# Fitting a nanobody to the helices of ZapA

The target was ZapA, a bacterial cell division protein, here from Immundisolibacter. The site was a largely helical surface that mixed charged and polar side chains with a patch of leucines.

Target sequence: MSRDTGGVAVRVLEREYVIAASGEQRDAVLASADYLNERLRELRRGGRVVGNDRLLVLVALNVVNELLQERSTRLDRSAALERLSALEGRLTAALRTLEPTPHSG

Starting nanobody: EVQLVESGGGLVQPGGSLTLSCAASGFTFRLYAMAWYRQAPGKKRELVAYINSLGATKYMKSVKGRFTISRDNAKNSVYLQMNSLRAEDTAVYYCAAMLLFPTVDYWGQGTLVTVSS

Backbone model:
């Protein structure tokens, strides 16, 4: 039953799941399960949340929230990099019009 | 035992700069969002800056552009670079760790920052 081309086995909260994934995606699927499991174990160890359904929902919401926060930061950085690149281009063009004058710095 | 130990507080003049550090132990640091809170005398403790486990940051409006939060997962540490300090920034600053934002699981003991001429 454990065919590599047919799936990747992961364990989450005492249950095993077989995830359809190509060989190229195998490491990403395993890493994703590890990511979830670390957080689930830490939350369970704290003892404040009971029930596997609640643990899963809370961790899933937290992971999605952190992803959305990270994506917002990346979009802001990408916009800033685009503006800096455009400014660099304008400065380069301005310096080129000044280059017949020796030593602009 | 979980510990969050703040350092770097002190007396600084308006317009000055200060870097706060928080060293963490006793939990898996890289899984937690980390934050700095502050509490001025007679006021409620308030969130100053936050950094999640992926490095995304948020700041209160009055410190945005002046303060920078950062983390170093290899050193289990979070930092707050404070520039252009003002008298209103005078407070005890607390390091906080959160597995599920916004619930704080662990607090530090605090470090005092005084901004005065």
């Amino acid at each position: 039953m454990s065919r590599d081309t047919g799936g990747v086995a992961v364990r989450v909260l005492e249950r095993e799941y077989v995830i359809a994934a190509s060989g190229e995606q195998r490491d990403a699927v395993l890493a994703s399960a590890d990511y979830l499991n670390e957080r689930l174990r830490e939350l369970r160890r704290g003892g404040r949340v009971v029930g596997n359904d609640r643990l899963l929902v809370l961790v899933a919401l937290n992971v999605v929230n952190e992803l959305l926060q990270e994506r917002s930061t990346r979009l802001d950085r990408s916009a800033a990099l685009e503006r800096l690149s455009a400014l660099e281009g304008r400065l380069t063009a301005a310096l080129r019009t000044l280059e017949p004058t020796p030593h602009s710095g | 035992e979980v510990q969050l130990v703040e350092s770097g507080g002190g007396l600084v003049q308006p317009g000055g700069s200060l870097t706060l550090s928080c060293a963490a132990s006793g939990f898996t640091f890289r899984l937690y969002a980390m934050a700095w809170y502050r509490q001025a005398p007679g006021k409620k403790r308030e969130l100053v800056a936050y950094i999640n486990s992926l490095g995304a940051t948020k700041y209160m409006k009055s410190v945005k552009g002046r303060f920078t939060i950062s983390r170093d997962n290899a050193k289990n540490s979070v930092y707050l670079q404070m520039n252009s300090l003002r008298a209103e920034d005078t407070a005890v600053y607390y390091c906080a760790a959160m597995l599920l934002f916004p619930t704080v699981d662990y607090w530090g003991q605090g470090t005092l920052v005084t901004v005065s001429s």

Residues are numbered sequentially along each chain, not by an antibody scheme. All structures and binding outcomes here were computed rather than measured.

In the starting model, the nanobody's first binding loop, CDR1, lay against target E38, R39 and E42. CDR2 met target R39, E66, Q69 and E70, while CDR3 reached target E42, L43, R48, L58 and N62. Each variant made substitutions in the best nanobody so far, called the working design, and was compared with it.

## CDR3 and the target's loop arginine

P102->F and D105->N, placed together in the starting design, were predicted to favor binding. Position 105 gave up its salt bridge to target R48, and neither proline nor phenylalanine at 102 touched ZapA consistently. However, the binder's neighboring F101 now settled against target L61, N62 and N65, suggesting that CDR3 had adjusted enough to outweigh the lost charge pair. Both substitutions were carried forward, their separate effects unknown.

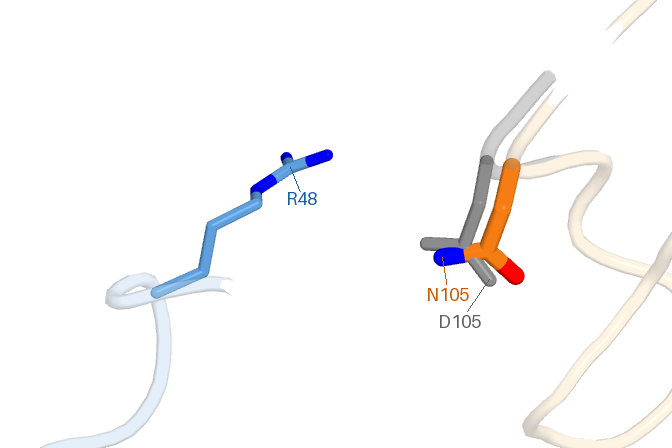
D105->N beside target R48, with the old side chain in gray, the new one in orange and the target in blue. Throughout, dashed lines are the polar contacts of just the one model drawn; a bond that most other predictions lack is treated as absent in the text.

## CDR1 and CDR2 along the helices

The T28->R variant's predicted binding roughly paralleled that of the working design. In CDR1, threonine had hydrogen-bonded to target E42, whereas arginine only rested against it. Opposite charges side by side do not guarantee a salt bridge, and none appeared. T28 stayed.

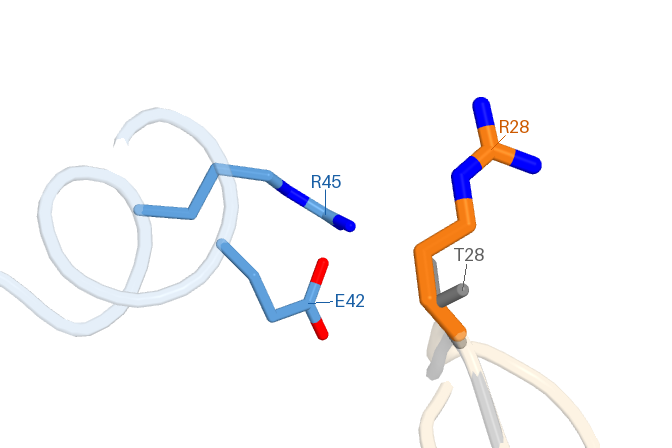
T28->R with target E42 and R45.

Introducing R30->D and Y50->N left modelled binding about the same. CDR1 lost the salt bridge from position 30 to target E38, and CDR2 lost the tyrosine's hydrogen bond and packing with target Q69. The binder's T28 and L31 also shed contacts, while its F102 reached target L58. That nonpolar contact may have compensated, or the lost ones may have been worth little. Neither substitution was kept.

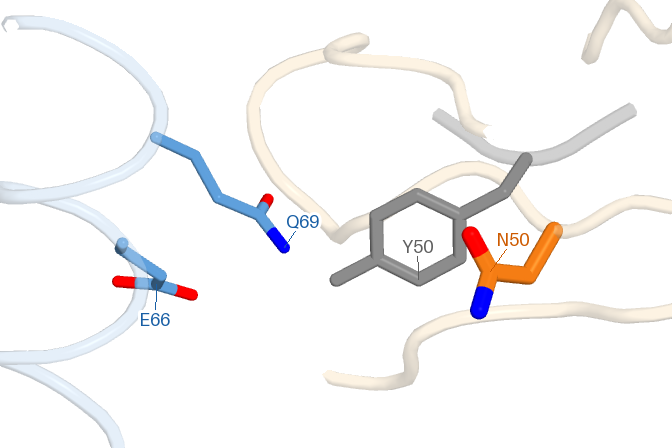
Y50->N with target E66 and Q69.

## Across CDR2 and CDR3

The paired substitutions N52->K and L99->Y in the binder were predicted to weaken binding severely. N52 had hydrogen-bonded to target Q69 and the backbone of E66, while L99 lay against target E42 and L43. The variant could not be placed reliably on ZapA and was dropped. Larger side chains may have crowded either site.

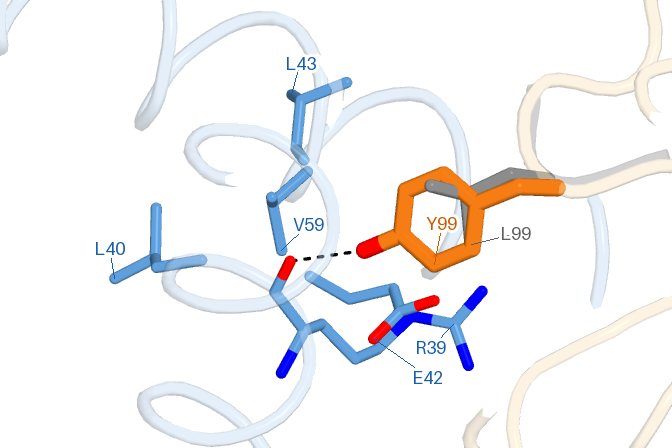
L99->Y among target R39, L40, E42, L43 and V59.

T103->E, placed in the working design, appeared favorable to computed binding. Threonine at this CDR3 position had made no lasting contact, but glutamate formed a salt bridge with target R48, which had lost its acidic partner at binder position 105. The new pairing apparently outweighed contacts lost by the binder's L31, N52 and F101. E103 joined the working design.

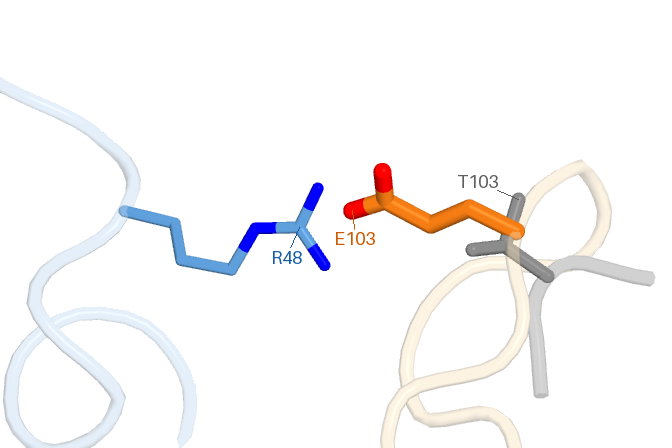
T103->E with target R48.

The variant with A56->T and L99->W underperformed the working design in predicted binding. T56 kept alanine's contact with target Q69 and added a hydrogen bond to E70, while W99 extended leucine's packing to target R39 and N62. But the binder's L100 came away from target L58, and F101 lost its backbone hydrogen bond to target N62. The bulky tryptophan may have displaced its neighbors, though it was not tested alone. The pair was discarded.

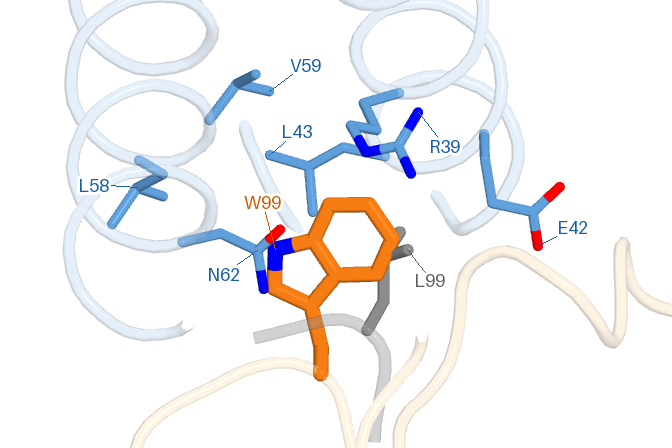
L99->W among target R39, E42, L43, L58, V59 and N62.

Introducing F101->P lowered predicted binding. Proline still lay against target N62 and N65, but the backbone hydrogen bond to N62 vanished, and proline has no amide hydrogen to donate. Losing that bond and the aromatic ring probably cost more than the binder regained through new hydrogen bonds at G26 and N52. F101 stayed.

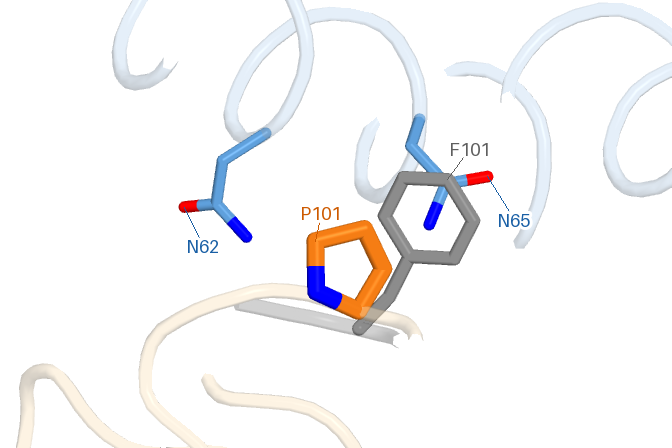
F101->P with target N62 and N65, the old binder laid onto the new pose.

The double substitution A56->E and F101->S greatly weakened modelled binding. Where alanine had touched target Q69, glutamate put a negative charge beside target E70. S101 hydrogen-bonded to target N62 but lacked the ring's packing on N62 and N65, which the binder's F102 took over. Charge repulsion and the missing ring were both plausible causes, and neither change was kept.

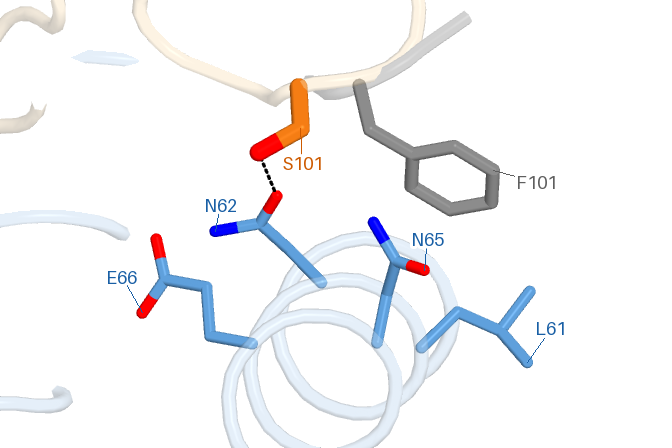
F101->S with target L61, N62, N65 and E66.

N52->D and F101->L together were predicted to be highly unfavorable to binding. Asparagine had touched target E66 and hydrogen-bonded to Q69; aspartate only grazed them, perhaps repelled by the glutamate. L101 kept contact with target N65 but let go of N62. The binder's L31, S53 and A56 lost contacts as well, and the variant was set aside.

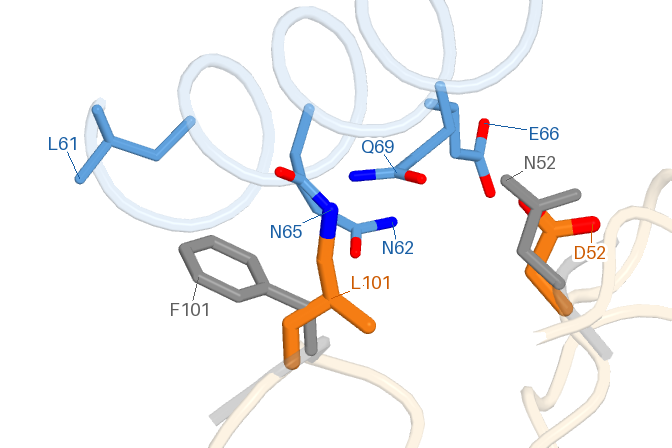
F101->L and N52->D with target L61, N62, N65, E66 and Q69.

## CDR1 around target E42

The Y32->M variant fell far short of the working design in computed binding. Tyrosine had both leaned on target E42 and hydrogen-bonded to it, whereas methionine, with neither ring nor hydroxyl, found no stable partner. New contacts from the binder's G26, T28 and L31 did not make up the difference, which suggested that Y32 was an anchor. It was retained.

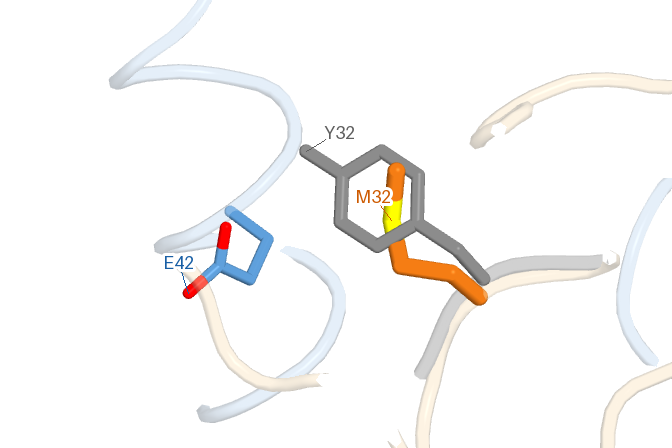
Y32->M with target E42.

Introducing L31->I reduced predicted binding. Isoleucine kept the packing against target E38 and R39 and added E42, but the backbone hydrogen bond to target R39 disappeared. Branching closer to the backbone may have shifted the loop. With other contacts gained elsewhere, though, the explanation remained uncertain. L31 stayed.

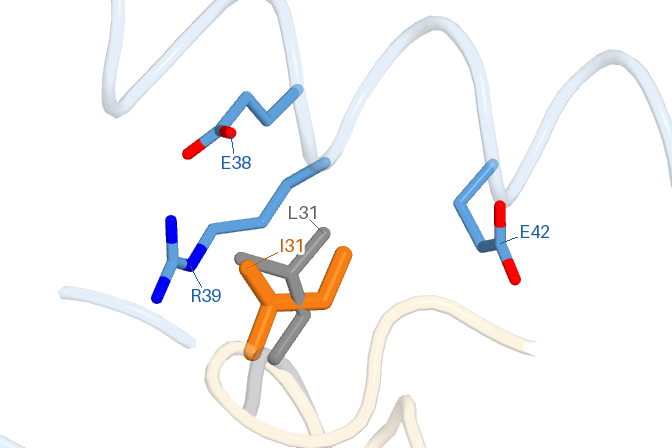
L31->I with target E38, R39 and E42.

The side-chain-shortening substitutions Y32->S and S53->G were predicted to weaken binding drastically, and no dependable bound arrangement emerged. They removed both the tyrosine that held target E42 and the CDR2 hydroxyl that hydrogen-bonded to target R39 and E66. This fitted the earlier result at position 32, although glycine's share could not be separated out. Both were dropped.

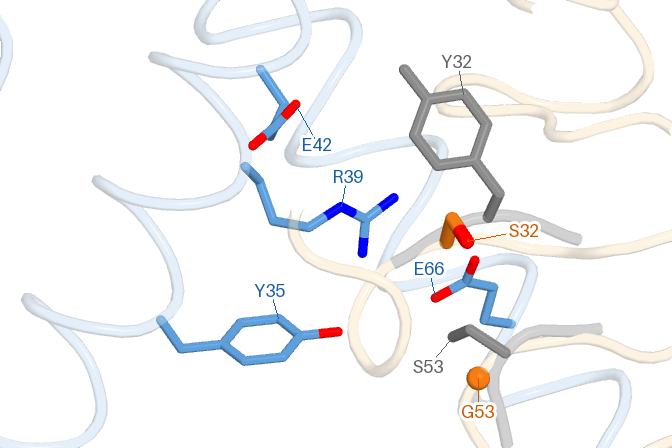
S53->G and Y32->S with target Y35, R39, E42 and E66.

## The target helix from N62 to T73

A56->V and F101->Y, placed in the working design, seemed inconsequential for modelled binding. Valine only brushed target Q69, E70 and T73. Tyrosine preserved the backbone hydrogen bond to target N62 and the packing on N65, suggesting that another aromatic ring could serve here. Some contacts from the binder's L31, N52 and S53 lapsed, and the pair was not adopted.

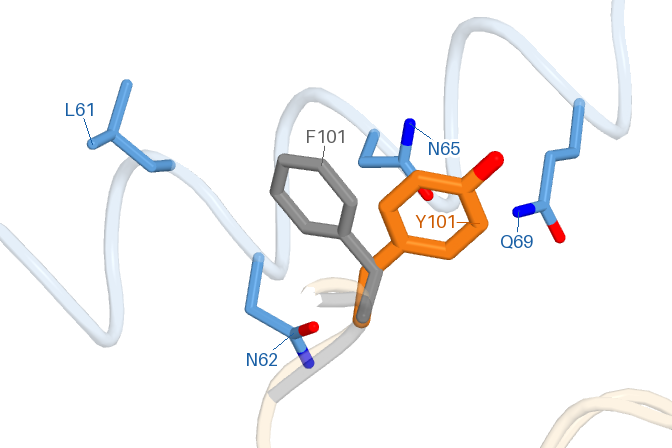
F101->Y with target L61, N62, N65 and Q69.

The F101->N variant's predicted binding trailed that of the working design. Asparagine kept the backbone hydrogen bond to target N62 and also bonded to it through its side chain, but no longer packed against N62 or N65. Contacts in CDR1 and CDR2 slipped too. Extra hydrogen bonding was apparently no replacement for a broad ring, and F101 remained.

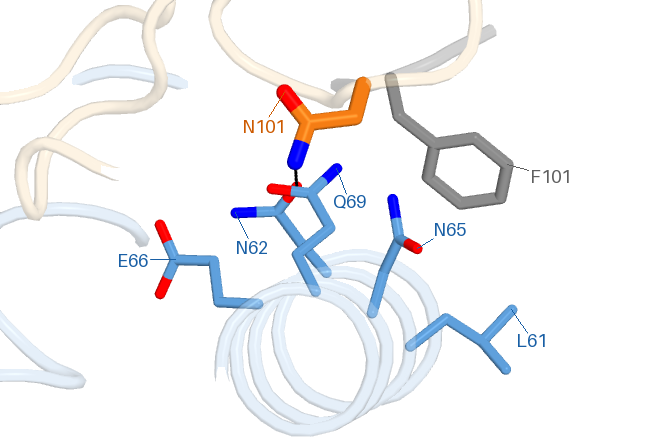
F101->N with target L61, N62, N65, E66 and Q69.

Introducing A56->S and N105->D raised predicted binding. Serine exchanged alanine's contact with target Q69 for a hydrogen bond to E70, a natural pairing of hydroxyl and carboxylate. Aspartate restored the original salt bridge to target R48, now alongside the binder's E103. Either change or both could have supplied the gain, which came despite lost contacts at binder L31 and N52. Both were carried forward.

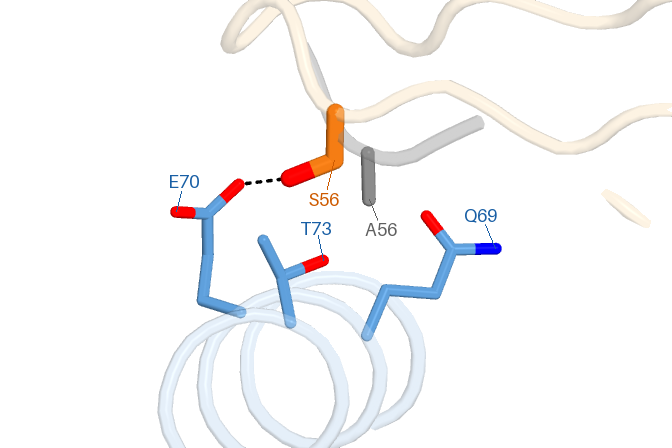
A56->S with target Q69, E70 and T73.

The CDR3 substitution F101->P, repeated in this updated binder, weakened computed binding. Proline again touched target N62 and N65 without the backbone hydrogen bond. The binder's L100 also left target N62, and F102 left target L58, hinting at a disturbance along the loop. Renewed contact between binder Y50 and target Q69 did not compensate, so F101 was kept.

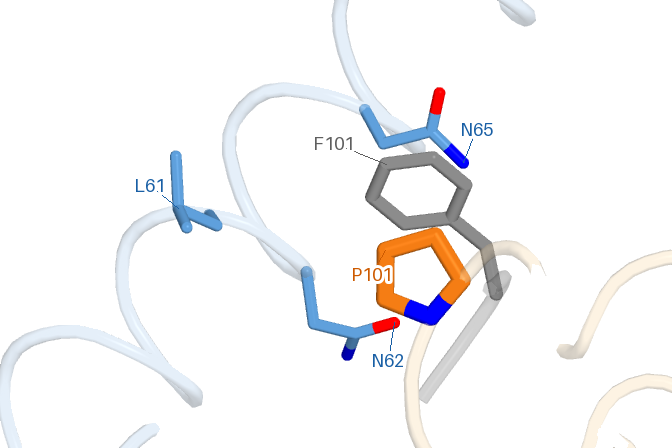
F101->P with target L61, N62 and N65.

N52->F and F101->L, placed together, appeared strongly unfavorable to predicted binding. They removed the amide that hydrogen-bonded to target Q69 and the ring that covered target N62 and N65. Phenylalanine may have been too large for position 52, but the modelled complex was too uncertain to show a cause. The variant was discarded.

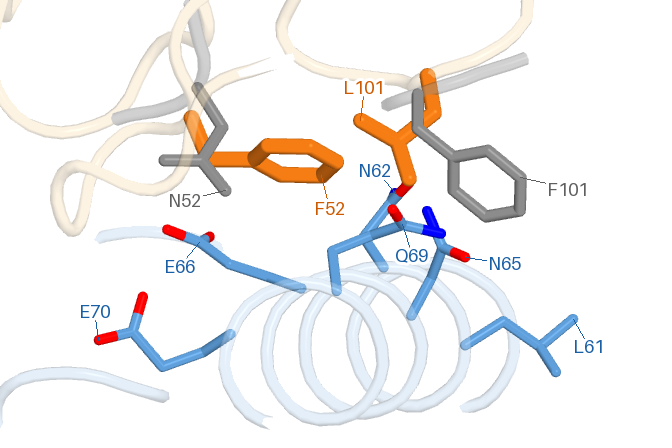
F101->L and N52->F with target L61, N62, N65, E66, Q69 and E70.

## CDR3 beside target R48

The E103->L variant roughly matched the working design in predicted binding. Leucine gave up the salt bridge to target R48 and found no other steady partner. Glutamate had helped when binder position 105 was neutral, so with D105 restored, a single acidic side chain near the arginine may have been enough. E103 stayed.

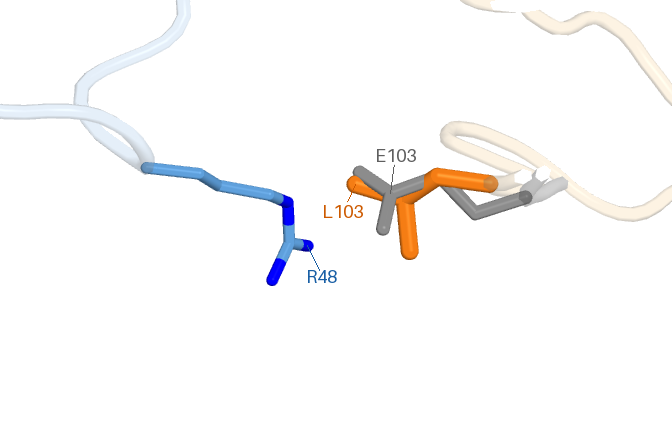
E103->L with target R48.

## What ZapA wants from a binder

The best design overall carried A56->S, P102->F and T103->E, with position 105 back at its original aspartate. Its predicted binding was far better than the starting nanobody's, though confidence in the modelled interface was only moderate.

Final sequence: EVQLVESGGGLVQPGGSLTLSCAASGFTFRLYAMAWYRQAPGKKRELVAYINSLGSTKYMKSVKGRFTISRDNAKNSVYLQMNSLRAEDTAVYYCAAMLLFFEVDYWGQGTLVTVSS

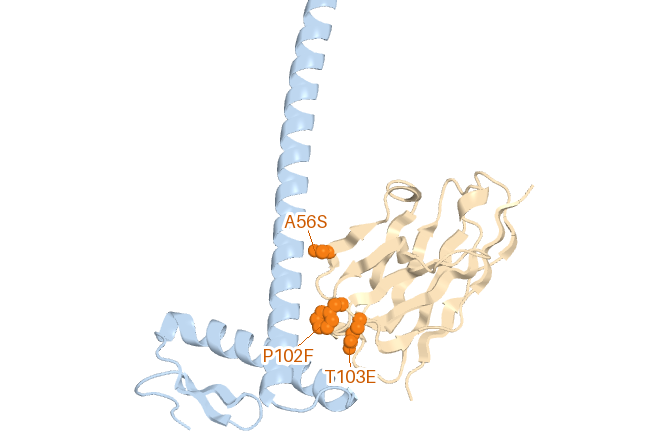
The whole final complex, with ZapA in pale blue, the nanobody in pale orange and side chains that differ from the start as orange spheres.

The predictions most clearly favored tyrosine at binder position 32, against target E42, and an aromatic residue at 101, able to lie on target N65 while its backbone hydrogen-bonded to N62. They also preferred leucine over isoleucine at 31 and favored an acid within reach of target R48, at 103 or probably 105.

Other preferences rested on paired substitutions and were less certain. The favored CDR2 had small, neutral, polar side chains, with N52, S53 and S56 hydrogen-bonding to target Q69, E66 and E70 respectively. In CDR3, the nonpolar L99, L100 and F102 covered the patch around target L43 and L58.

The predictions argued against removing the binder's Y32 or putting proline or a small polar residue at 101. More tentatively, they disfavored large aromatics at 99, charge or bulk at 52, and an acid at 56, where it would face target E70.